The site on the bacterial nucleoid-associated protein DP1429 is a largely helical surface where flexible methionines and leucines lie among lysines and glutamines. A binder must cover the nonpolar side chains without burying their polar neighbours unpaired. The candidate is a 64-residue helical minibinder.

Target sequence: MDISKLMQQAKDMQGKMAAIQEDLAKKIITGSAGGGMVEVQVNGQGEILAIKIEDALINTDEKEMLQDLVTAATNDGLRRAKDLSKQEMGQLTGGMNLPDLTNFLS

Starting binder: SPLSPDEELREALQFNRALKQGLRDGLQAVQAAGAASPEIVEEFRSLIRFEQRVIAILKDDLGL

Binding has not been measured; all structures and effects described here are computed predictions.

Initially, the binder's first helix rests on target L6, A10 and M13, and its second on M7, M17 and M89. Binder D6 and E43 form salt bridges with target K86 and K11. Each step mutates the reference, meaning the best binder so far, beginning with the starting design.

## Step 1: E11->Q, R17->L, A29->S, Q52->E

Binder A29 grazes target I3, while E11, R17 and Q52 have no stable partner. Together, the mutations are expected to leave affinity about the same, and the reference stands. Q11 brushes target T93, the other new residues make no lasting contact, and binder L47 loses target K11. These positions probably contribute little as tested.

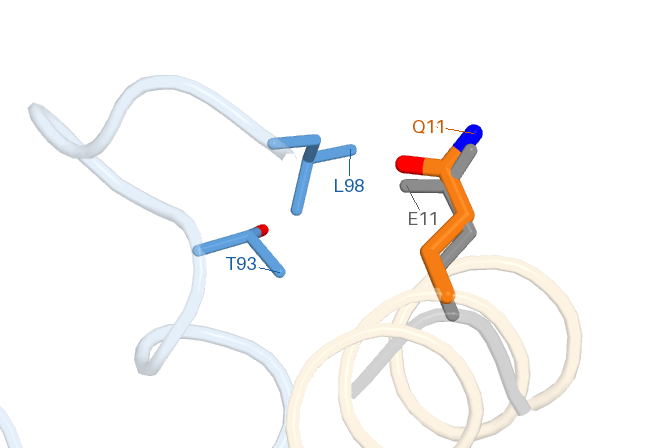
E11->Q near target T93 and L98, with the old side chain gray, the new one orange and target residues blue. The close-ups each come from a single predicted structure, whose polar contacts are dashed; the text goes by what most predictions agree on, which may be fewer bonds.

## Step 2: D25->N, L58->M

Binder D25 has no consistent contact, and L58 lies against target M89. No appreciable change in affinity is expected, so neither mutation is kept. N25 packs against target F104 and hydrogen-bonds to its backbone, while M58 spans M89 and L92. Added contacts alone evidently do not guarantee a predicted gain.

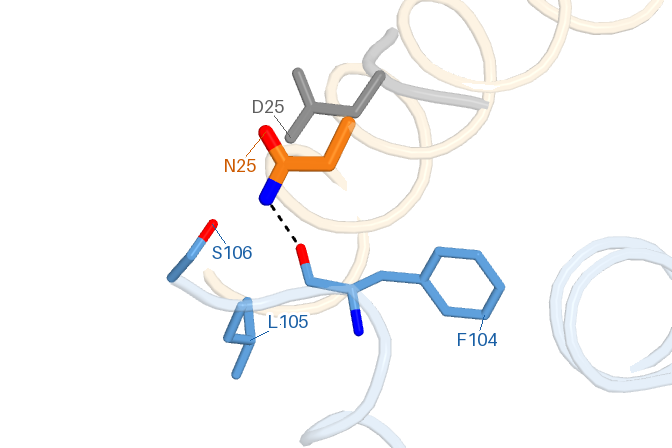
D25->N with target F104, L105 and S106.

## Step 3: F44->H

Binder F44 covers target I3 and M7. Histidine here is expected to reduce affinity sharply and is rejected. H44 retains M7 but loses I3, and new contacts elsewhere do not compensate. The polar imidazole is probably a poor partner for this hydrophobic patch.

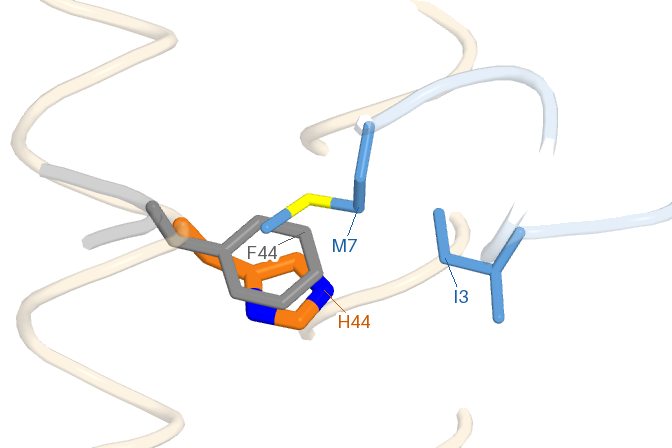
F44->H with target I3 and M7.

## Step 4: I57->M, L58->P

Binder I57 touches target M17, Q21 and M89, the last shared with L58. A large reduction in affinity is expected, and the pair is discarded. No reliable complex is predicted. Proline lacks the amide hydrogen needed within a helix and may distort the second helix, although M57 could also contribute.

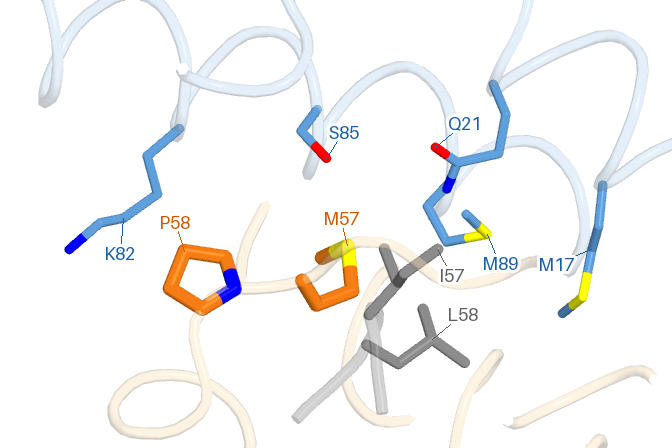
I57->M and L58->P with target M17, Q21, K82, S85 and M89.

## Step 5: E51->K

Binder E51 makes only glancing contact with target M13. The charge reversal is expected to reduce affinity greatly and is not retained. The binder's placement becomes uncertain, which the loss of so faint a contact does not explain. Repulsion from target lysines or disturbed charge pairing within the binder is possible.

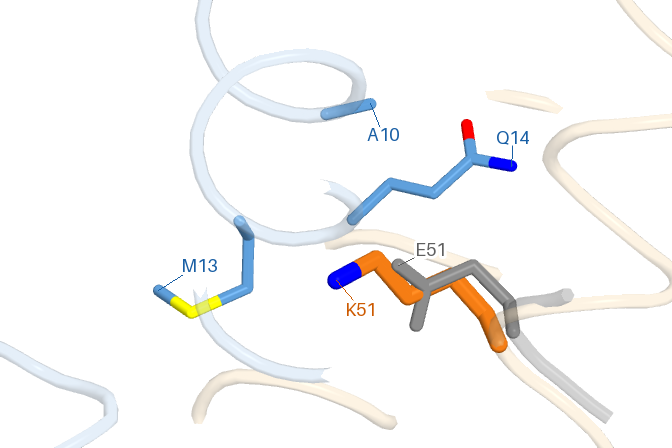
E51->K with target A10, M13 and Q14.

## Step 6: E8->I, F15->R, L19->V, F44->I

Binder E8 skims target G90. F15 contacts target M13, M96 and L98; L19 contacts L6 and A10; and F44 contacts I3 and M7. This set is expected to reduce affinity severely, and the reference is unchanged. No dependable binding arrangement emerges. Placing arginine among nonpolar groups while shrinking other hydrophobic side chains is plausibly costly, but no single mutation can be blamed.

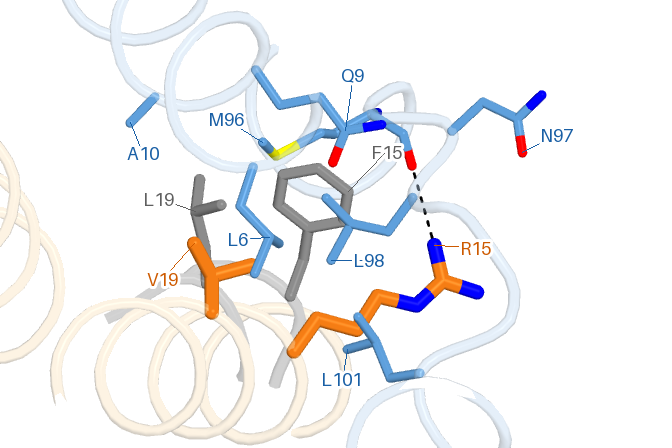
F15->R and L19->V with target L6, Q9, A10, M96, N97, L98 and L101.

## Step 7: A29->R

Binder A29 lies just within reach of target I3. With arginine, expected affinity is essentially unchanged, and the mutation is set aside. R29 only brushes target F104, probably remaining too exposed to add much.

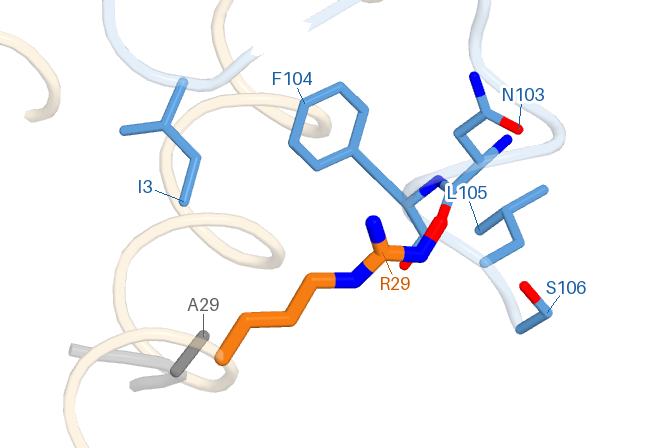
A29->R with target I3, N103, F104, L105 and S106.

## Step 8: F15->L, F44->L

Binder F15 sits against target M13, M96 and L98, and F44 against I3 and M7. The two leucines are expected to have little effect on affinity and are not adopted. L15 contacts target T93 and L98, while L44 preserves both I3 and M7. Alongside step 3, this suggests that position 44 needs hydrophobicity more than a ring.

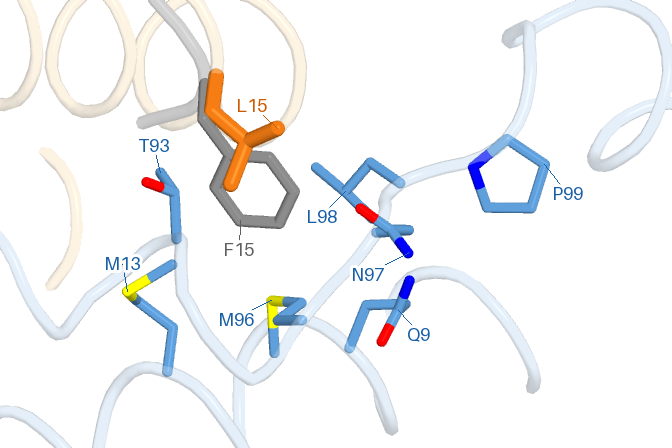
F15->L with target Q9, M13, T93, M96, N97, L98 and P99.

## Step 9: L23->Q, E51->T

Binder L23 nestles against target L6 and A10, and E51 grazes M13. Affinity is expected to fall steeply, so both mutations are dropped. The complex is no longer well defined. Glutamine may bury an unpaired amide, but E51 is also sensitive to replacement, so either change could be responsible.

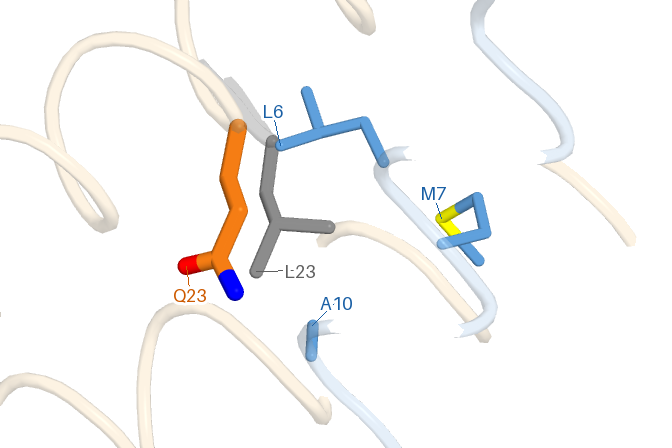
L23->Q with target L6, M7 and A10.

## Step 10: A18->E

Binder A18 lightly touches target L101. Glutamate is expected to neither enhance nor reduce affinity appreciably, and the reference remains. E18 lies along target L101 and L105, while binder L47 loses target K11. Any benefit from the added packing may be offset by having a carboxylate beside leucines.

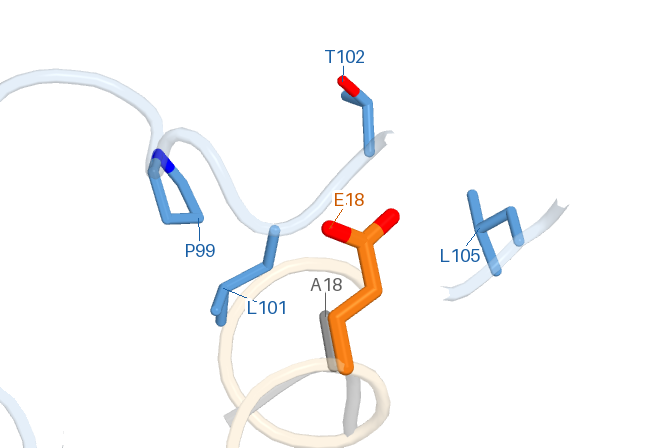
A18->E with target P99, L101, T102 and L105.

## Step 11: G22->A, D25->N

Binder G22 has marginal contact with target L6, and D25 has no steady partner. The pair is expected to enhance affinity and becomes the reference. A22 packs against target L6 and F104, and N25 again contacts F104 and hydrogen-bonds to its backbone. Binder Q14 also gains target L98, and D60 forms a salt bridge with K82. Alanine probably fills a small gap and steadies the helix. Since N25 brought no gain alongside M58, A22 may be important, but it is not tested alone.

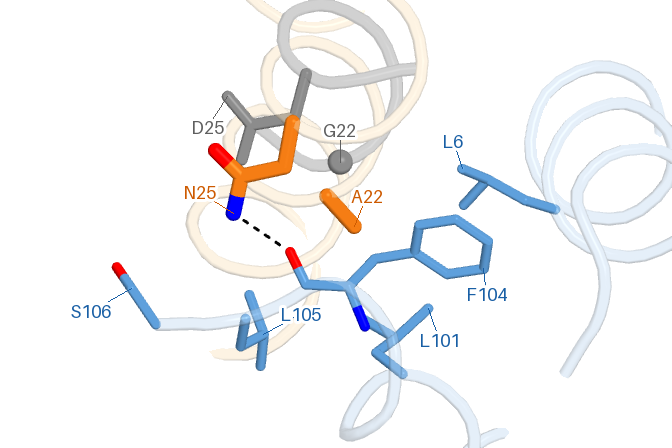
G22->A and D25->N with target L6, L101, F104, L105 and S106.

## Step 12: L9->A, A29->R, L47->F, V54->I

In the updated reference, binder L9 contacts target K86 and M89, L47 contacts M7 and A10, V54 contacts M17, and A29 is unengaged. Enhanced affinity is expected, and all four mutations are carried forward.

F47 extends across target M7, A10, K11 and Q14, while I54 reaches M13, M17 and L92. R29 packs against target F104 and hydrogen-bonds to the N103 backbone. A9 keeps only K86, and binder E43 loses its salt bridge. Fuller hydrophobic packing may explain the gain, and R29 may benefit from A22 and N25, which were absent in step 7. The individual contributions remain unresolved.

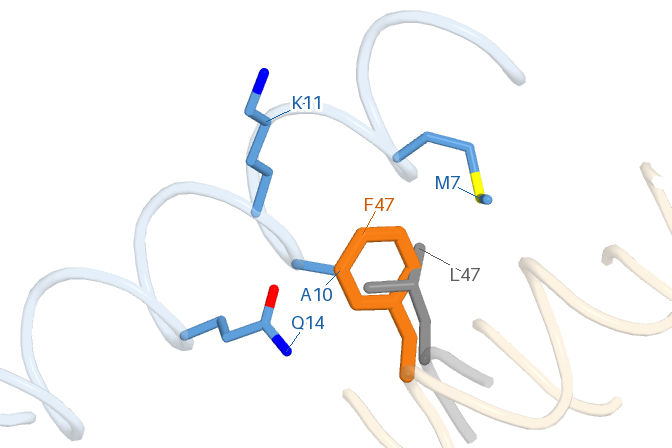
L47->F with target M7, A10, K11 and Q14.

## Step 13: F50->S

Binder F50 rests on target Q14 and M17. Serine is expected to enhance affinity, and this design becomes the reference. S50 keeps Q14, while binder R53 now lies against M17. Removing the ring may relieve crowding beside the enlarged F47 and I54, and a small hydroxyl side chain suits a neighbouring glutamine.

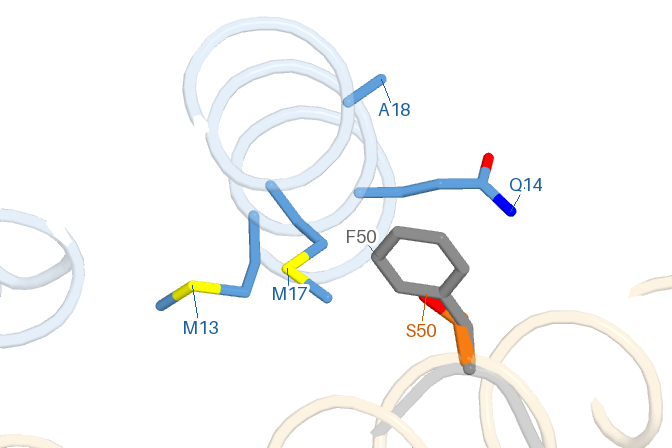
F50->S with target M13, Q14, M17 and A18.

## Step 14: A18->V

Binder A18 now skims target L98, L101 and L105. Valine is expected to leave affinity much as it is and is not kept. V18 sits more firmly on L98 and L101, but binder E8 loses target G90. As with glutamate, extra packing here seems to count for little.

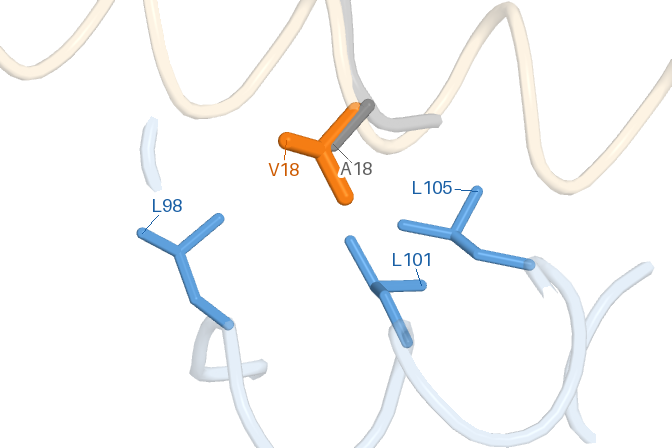
A18->V with target L98, L101 and L105.

## Step 15: A9->R

Binder A9 abuts target K86. Arginine is expected to reduce affinity drastically, so alanine stays. The binder cannot be placed with confidence. Since leucine and alanine are both accommodated, positive charge beside K86 is a likely cause, perhaps compounded by arginine's length.

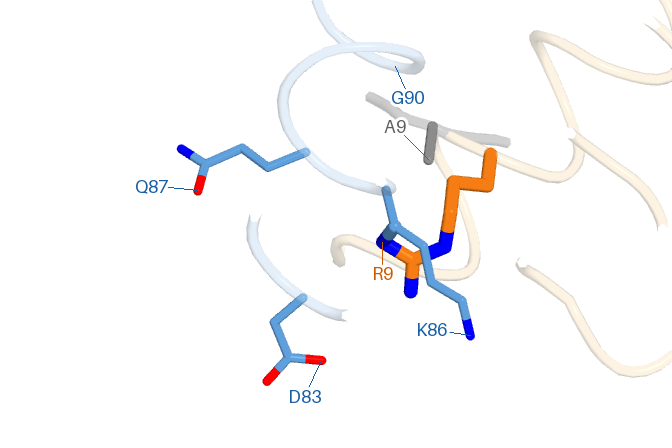
A9->R with target D83, K86, Q87 and G90.

## Step 16: L23->F

Binder L23 still contacts target L6 and A10. A major reduction in affinity is expected with phenylalanine, which is rejected. The prediction yields no convincing complex. The rigid ring probably overfills this space; with step 9, this suggests that both size and polarity may matter.

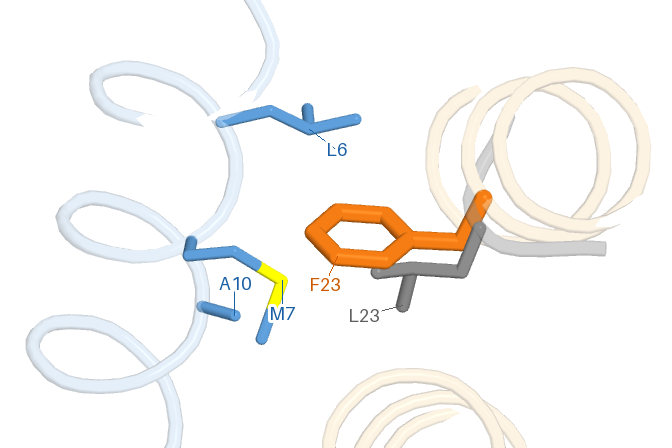
L23->F with target L6, M7 and A10.

## The resulting design

The best design is the reference from step 13, carrying L9->A, G22->A, D25->N, A29->R, L47->F, F50->S and V54->I. Its interface is confidently modelled, and its expected affinity is far above that of the starting binder.

Final binder: SPLSPDEEAREALQFNRALKQALRNGLQRVQAAGAASPEIVEEFRSFIRSEQRIIAILKDDLGL

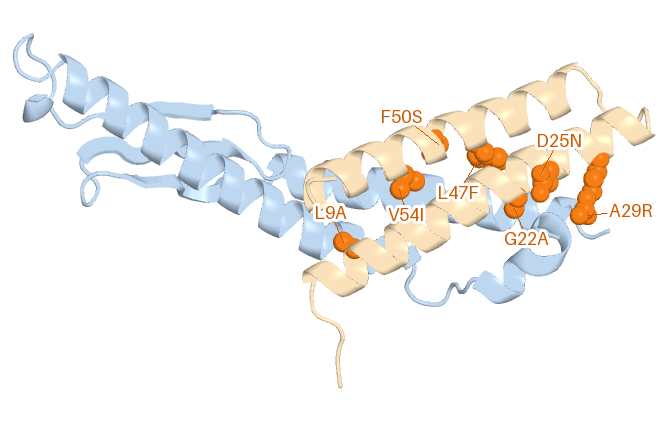
The final complex, with the target pale blue, the binder pale orange and side chains that differ from the start shown as orange spheres.

The predictions favor a hydrophobic face matched in size to the target. On the first helix, binder F15 and L19 cover target M13 and L101, and L23 fits against L6 and A10. On the second, F44 covers target I3 and M7, F47 spans M7 to Q14, and I54, I57 and L58 engage the M17, M89 and L92 patch. Leucine is tolerated at binder positions 15 and 44, and in the final context serine is preferred to phenylalanine at 50.

Around this core, the favored design places a small A22 against target F104, with N25 and R29 hydrogen-bonding to the nearby backbone and acidic D6 and D61 beside target K86. The predictions argue against positive charge at binder positions 9 and 51, histidine at 44 and an aromatic ring at 23. Less certainly, because these changes come with others, they also disfavor glutamine at 23, arginine at 15 and proline at 58.